Researcher: The target is mouse isochorismatase domain-containing protein 2B.

Target sequence: MGAAKASLGRIFPESSILFLCDMQEKLRDRILYFPQIVSKAARMLKVAQMLEIPVLLTEHYPQGLGPTVPELGAQGLRTMSKTSFSMVPPLQQELDKLPQLQSVLLCGIETQGCILHTALDLLDRGLQVHVAVDACSSQSEMNRLVALARMQQSGVFLSTSEVLILQLVKDAAHPQFKEIQKILKEPVTDIGLLGFFQGKKNSLLPNSRT

Starting minibinder: SDLDLLEEAVEIFARNYRKRAAERGDMSEEEIEAYVADYMRQARGKIAQMKQAKSEKEFKRVERELAAIVLEIIASQ

Structure prediction before any mutation:
């Protein structure tokens, strides 16, 4: 039996949507790398708005976990409350309004929880799922890494915020490229945490100007 | 064990990198193997350090270094 051809994971602004999952006040001190992942998700949000990509935002049990953190920059977005792990049940009507939708870009918490359940539900709907791993996290590094591997086995594209943003832009001649490039070069907020997400020394990545 | 799950996860990322690099067609099989071998050496080295860690502080530091290695191979796909 020959192997099936795999999708290359191309994404296009006109058929993409951004999902922002559960980045809430009461989770600040429990989630690994919380300031860093919120900073990366905020970049995704800014770029999505510039490229006119729809954005959907959830809050899990906000009576108990509080509202979405303000530094995400989502104050103008409608917030959908949920108790389901997956974002999909409360967002089904919104997704049904987008018959041209092909791809979902997914950021938020927790990687092994609401993110994993959401990714699987989206795959069941026949959508291409891209997880920005630098914009997702968990209370446990083990849970984070194992969940990412599980999603990849299921056909999720694991990526980073920068890789996804450049895939959406496609060309340095894009009219908004210079403004988007400035966003990508902004320093990640460091509140005393290590520069894990700032491209600190790693032989596998090219040097960054930031 | 929990470390067995991490070893499995590390392997899954390697297999996906091979698949993606082959699909791109911009690397020879030798180049792909060299990249994957270096990644696996680094990741397995961190897992071995975690197995031998003498404190929770050391274990968590090495676990975090492993996470950085995994992020790099994901970003390189």
């Amino acid at each position: 039996m020959g192997a099936a051809k795999a999708s290359l994971g191309r994404i296009f602004p006109e058929s993409s949507i951004l999902f922002l999952c559960d980045m809430q006040e009461k989770l600040r001190d429990r989630i690994l790398y919380f300031p860093q992942i919120v900073s990366k998700a905020a970049r995704m949000l800014k770029v999505a708005q510039m490229l006119e990509i729809p954005v959907l935002l959830t809050e899990h049990y906000p009576q108990g976990l509080g509202p979405t953190v303000p530094e995400l920059g989502a104050q103008g977005l409608r917030t959908m409350s949920k108790t389901s792990f997956s974002m999909v049940p409360p967002l089904q009507q919104e997704l049904d309004k987008l018959p041209q939708l092909q791809s979902v870009l997914l950021c938020g918490i927790e990687t092994q929880g609401c993110i994993l359940h959401t990714a699987l539900d989206l795959l069941d709907r026949g959508l291409q799922v891209h997880v920005a791993v630098d914009a997702c996290s968990s209370q446990s590094e083990m849970n984070r890494l194992v969940a990412l591997a599980r999603m990849q086995q299921s056909g999720v594209f694991l990526s980073t915020s920068e890789v996804l943003i450049l895939q959406l832009v496609k060309d340095a001649a894009h009219p908004q490229f210079k403004e988007i490039q400035k966003i990508l070069k902004e320093p990640v907020t460091d509140i005393g945490l290590l520069g894990f997400f700032q491209g600190k020394k790693n032989s596998l990545l090219p040097n960054s100007r930031t | 064990s929990d470390l067995d799950l991490l070893e499995e996860a590390v392997e899954i990322f390697a297999r996906n990198y091979r698949k993606r690099a082959a699909e791109r067609g911009d690397m020879s099989e030798e180049e792909i193997e060299a990249y994957v071998a270096d990644y696996m050496r680094q990741a397995r080295g961190k897992i071995a350090q975690m197995k031998q860690a003498k404190s929770e502080k050391e274990f968590k530091r090495v676990e975090r270094e492993l996470a950085a290695i995994v992020l790099e191979i994901i970003a390189s796909q």

All structures and binding effects here are computed, not measured.

Could the binder replacements F13I, R20Q and R64E loosen its grip on the target?

Modeller: Yes, the predicted grip loosens. In helix 1, binder Phe13 rests against target Leu148, Ala149, Gln152 and Leu158, whereas the smaller isoleucine keeps only Ala149. Position 20 loses target Phe157, while Glu64 gains target Leu204. Losing the ring may matter, but its effect is not isolated.

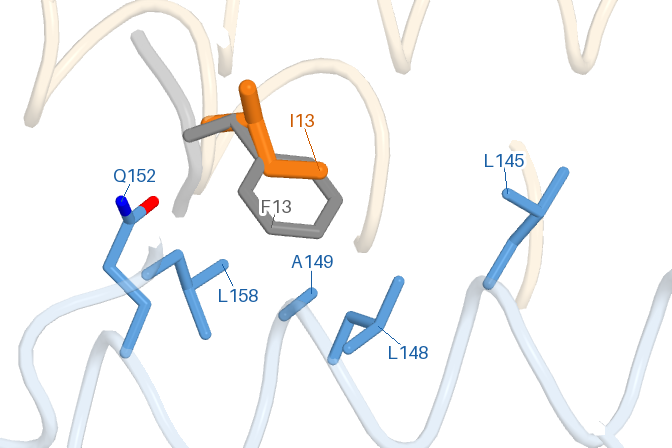
F13I near target Leu148, Ala149 and Leu158, with the old side chain gray, the new one orange and target residues blue. Here and below, any dashes link polar atoms that lie close in one sampled model; the discussion ignores those that don't recur across predictions.

Researcher: Do A9M, N16L and E23Q weaken binding?

Modeller: Yes, predicted binding is far weaker. Met9 fits against target Leu145 and Ala149, Leu16 retains target Gln152, and Gln23 hydrogen-bonds to the backbone of target Ser7. However, the binder shifts, and its Phe13, Ala67 and Ile74 lose contacts, perhaps outweighing those gains.

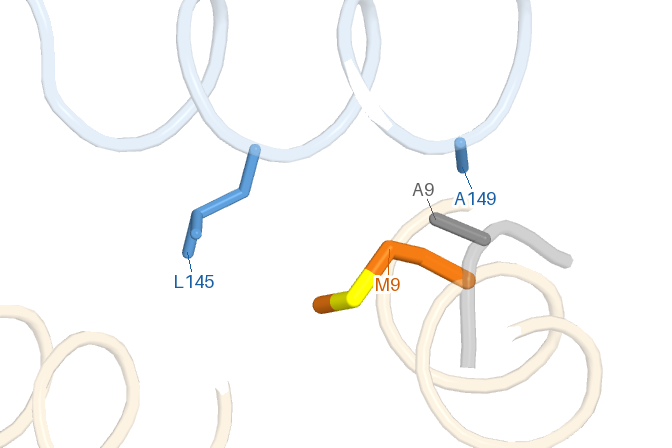
A9M beside target Leu145 and Ala149.

Researcher: What is the expected affinity change for R20M, D38Y and R64L?

Modeller: A decrease. Leu64 enters a hydrophobic target patch around Tyr33 and Phe196, and Tyr38 hydrogen-bonds to the backbone of target Leu204. These additions apparently cannot offset position 20 losing target Phe157 and binder Gln77 losing its hydrogen bond to target Gln152.

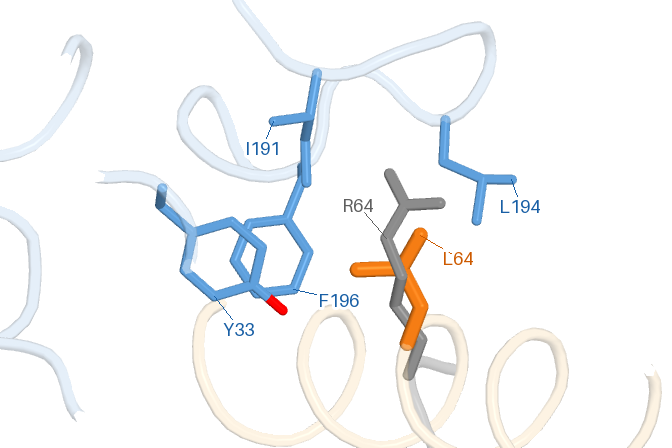
R64L with target Tyr33, Ile191, Leu194 and Phe196.

Researcher: Describe the change in predicted affinity from N16L and R64W.

Modeller: Predicted affinity falls sharply. In the template, still the starting design, Asn16 meets target Gln152 and Arg64 grazes target Tyr33. This candidate cannot be placed reliably, so contacts cannot explain the loss.

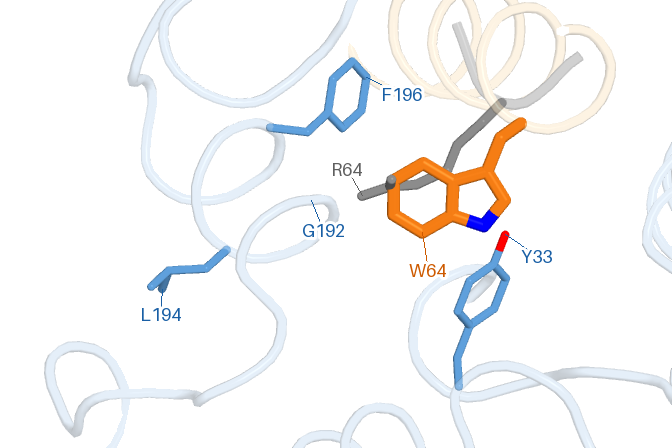
R64W with target Tyr33, Leu194 and Phe196.

Researcher: Could R15Y, Y35M and E72S cost the binder some grip?

Modeller: Yes, the modelled grip loosens. Glu72 lies against target Asn202 and Leu205, which the shorter serine may be unable to reach. The binder moves, and none of the new side chains makes lasting contact.

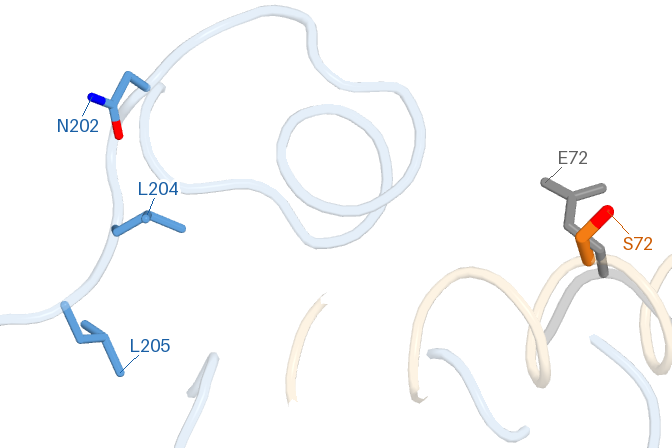
E72S near target Asn202, Leu204 and Leu205.

Researcher: Do N16S and A75V weaken binding?

Modeller: No, they strengthen predicted binding, and this candidate becomes the template. Ser16 keeps target Gln152 with a smaller side chain, while Val75 settles against target Thr160, which alanine only brushes. Either replacement could be responsible.

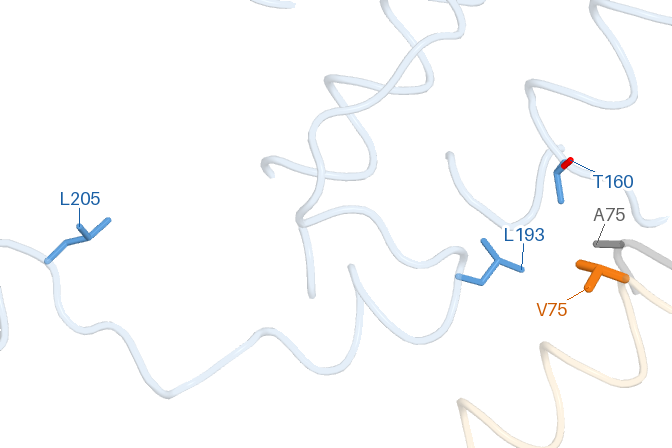
A75V near target Thr160, Leu193 and Leu205.

Researcher: What affinity change is expected for L6T, R64T and I74V?

Modeller: A large predicted decrease. The template's Leu6 covers target Met142 and Leu145, its Ile74 meets target Leu158, and its Arg64 is peripheral. Trimming hydrophobic side chains on both helices plausibly hurts, but no dependable pose shows the new contacts.

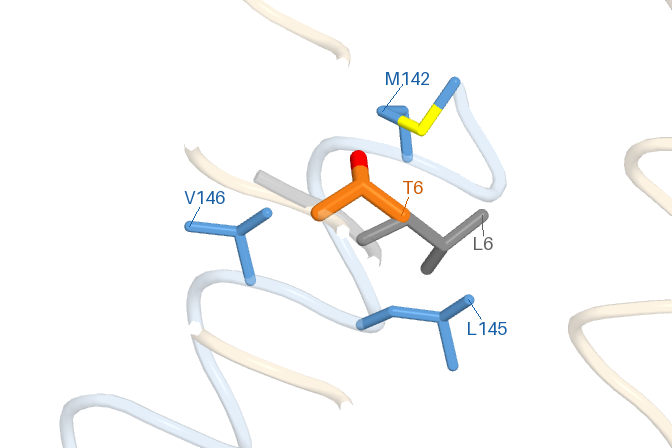
L6T with target Met142, Leu145 and Val146.

Researcher: How does predicted affinity respond to V70I, I73F and I74L?

Modeller: Predicted affinity falls. Positions 70 and 74 keep target Leu145 and Leu158 respectively, and position 73 still has no stable partner. The altered shapes may drive the accompanying shift, which separates binder Leu6 from target Met142 and breaks binder Gln77's hydrogen bond to target Gln152.

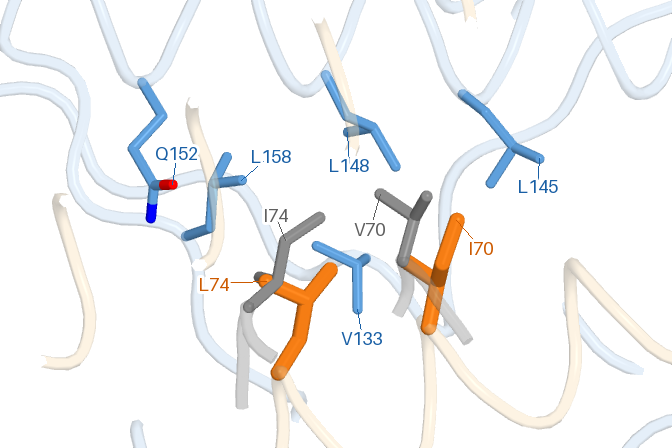
I74L and V70I near target Val133, Leu145 and Leu158.

Researcher: Could S16G, M27Q, Y39F and V75A loosen the grip?

Modeller: No, the computed grip tightens, making this the template. Gly16 and Ala75 only skim target Gln152 and Thr160 respectively, and positions 27 and 39 remain without steady contacts. The gain may come from repositioning, as binder Ile74 adds target Val133 and Ser159, and binder Glu23 meets target Leu8. Valine at 75 is evidently dispensable here.

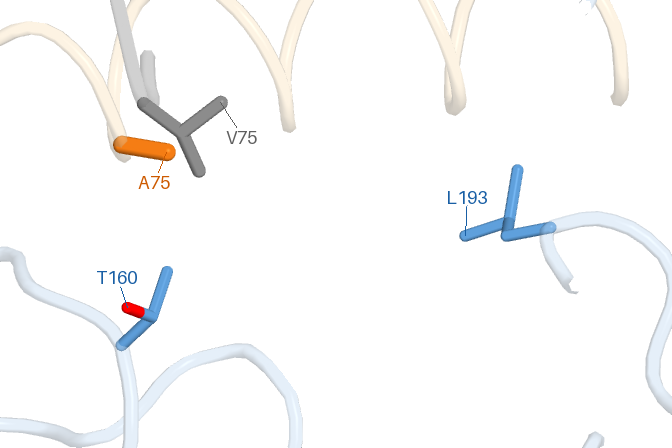
V75A near target Thr160 and Leu193.

Researcher: Do L6M, A9V, E72W and Q77L weaken binding?

Modeller: Yes, predicted binding weakens greatly. Met6 keeps leucine's partners, Val9 gains hydrophobic contacts, and Trp72 spreads over the target around Phe196 and Leu205. But Leu77 lacks the amide that hydrogen-bonds to target Gln152, a possible cost that the added packing fails to cover.

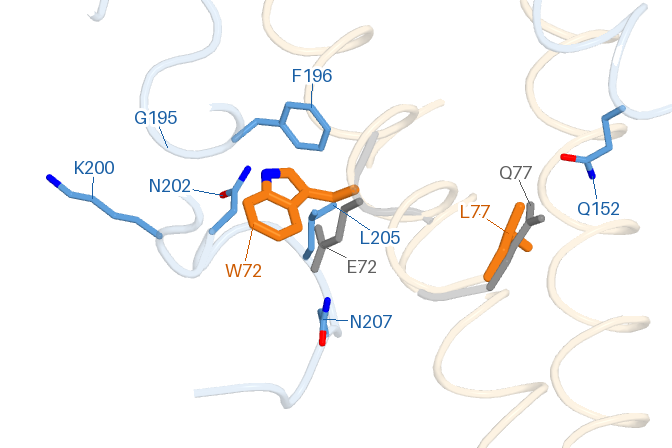
E72W and Q77L with target Gln152, Phe196 and Leu205.

Researcher: What is the expected affinity change for R20Q, E23L and S76A?

Modeller: An increase, and the template takes all three. Position 20 trades target Phe157 for a hydrogen bond to the backbone of target Ser7. Leu23 lies against target Ser7 and Leu8, probably suiting that leucine better than charged glutamate does. Position 76 stays off the interface. R20Q also appears in the first, losing candidate, so its value may depend on context.

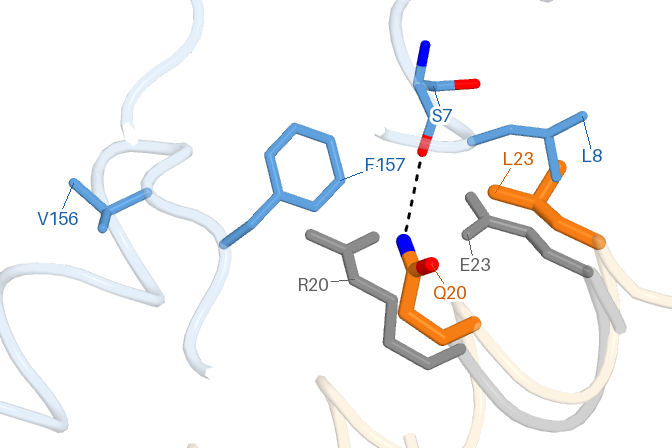
E23L and R20Q near target Ser7, Leu8 and Phe157.

Researcher: Describe the change in predicted affinity from V36A, D38E, L71E and I73V.

Modeller: Predicted affinity holds about steady, and the template stays. Position 71 leaves target Phe196 and puts a negative charge near target Asp134, while position 38 loses target Leu204. Positions 36 and 73 remain unengaged. New contacts from binder Gln42, Lys46 and Arg64 may compensate.

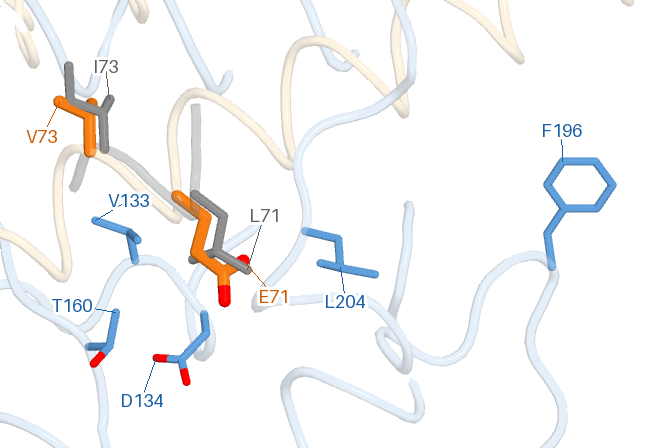
L71E and I73V with target Asp134, Phe196 and Leu204.

Researcher: Could G16H and F39Y cost the binder some grip?

Modeller: Yes, the predicted grip loosens greatly. His16 presses against target Gln152, and Tyr39 loses the contact with target Leu204 that Phe39 now makes. Binder Leu6, Phe13 and Gln20 also lose contacts. Bulk at 16 may displace helix 1, consistent with both N16L candidates, though none isolates that position.

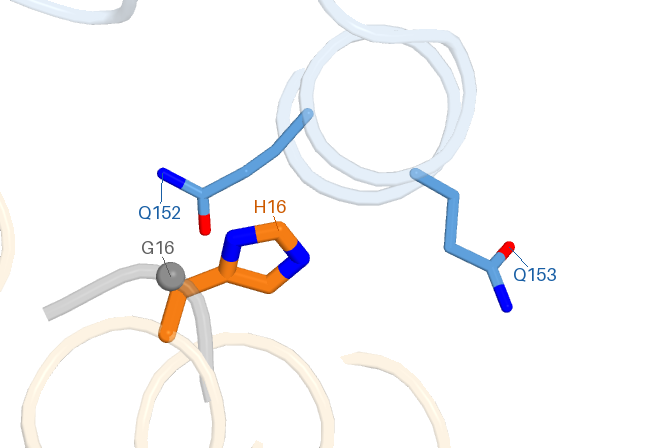
G16H beside target Gln152 and Gln153.

Researcher: Do Q20D, E63N and Q77T weaken binding?

Modeller: Yes, modelled binding is much weaker. Each replacement shortens a side chain and loses a hydrogen bond to the target: respectively to the Ser7 backbone, the Met142 backbone and Gln152. Asn63 still touches target Glu141, but polarity without reach seems insufficient.

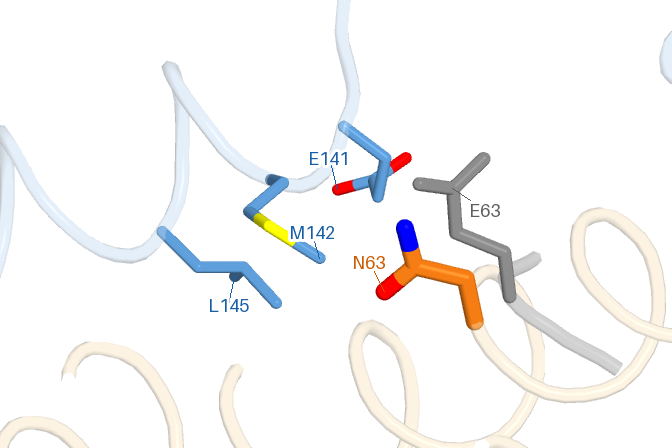
E63N near target Glu141, Met142 and Leu145.

Researcher: Which design is best overall?

Modeller: The template carrying N16G, R20Q, E23L, M27Q, Y39F and S76A. It is predicted to bind far better than the start, with a confidently modelled interface.

Final sequence: SDLDLLEEAVEIFARGYRKQAALRGDQSEEEIEAYVADFMRQARGKIAQMKQAKSEKEFKRVERELAAIVLEIIAAQ

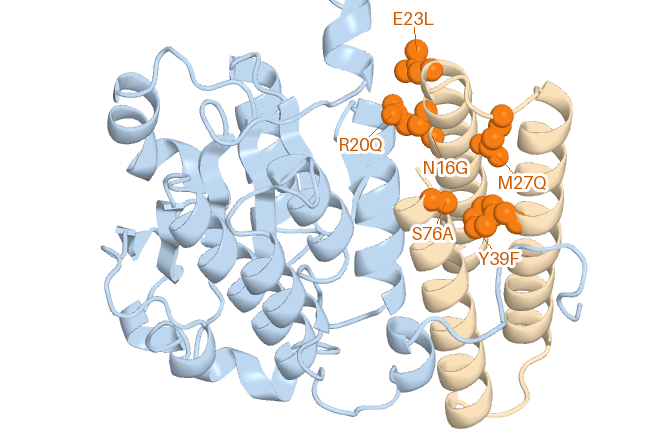
The final complex, with the target pale blue, the binder pale orange and side chains differing from the start as orange spheres.

Researcher: What does this target want from a binder?

Modeller: The predictions favor hydrophobic side chains on helices 1 and 3. Binder Leu6, Ile12, Phe13 and Val70 cover the target helix bearing Met142, Leu145 and Ala149, while binder Ile74 meets target Val133 and Leu158. Farther out, binder Leu23 suits target Leu8, and binder Phe39 suits target Leu204.

They also favor a small residue at binder position 16 and polar side chains long enough to hydrogen-bond at 20, 63 and 77. They argue against shrinking binder Leu6 or Phe13, adding bulk at 16, or gaining peripheral contacts at the expense of the bond to target Gln152. Because the replacements come in groups, each preference remains an inference.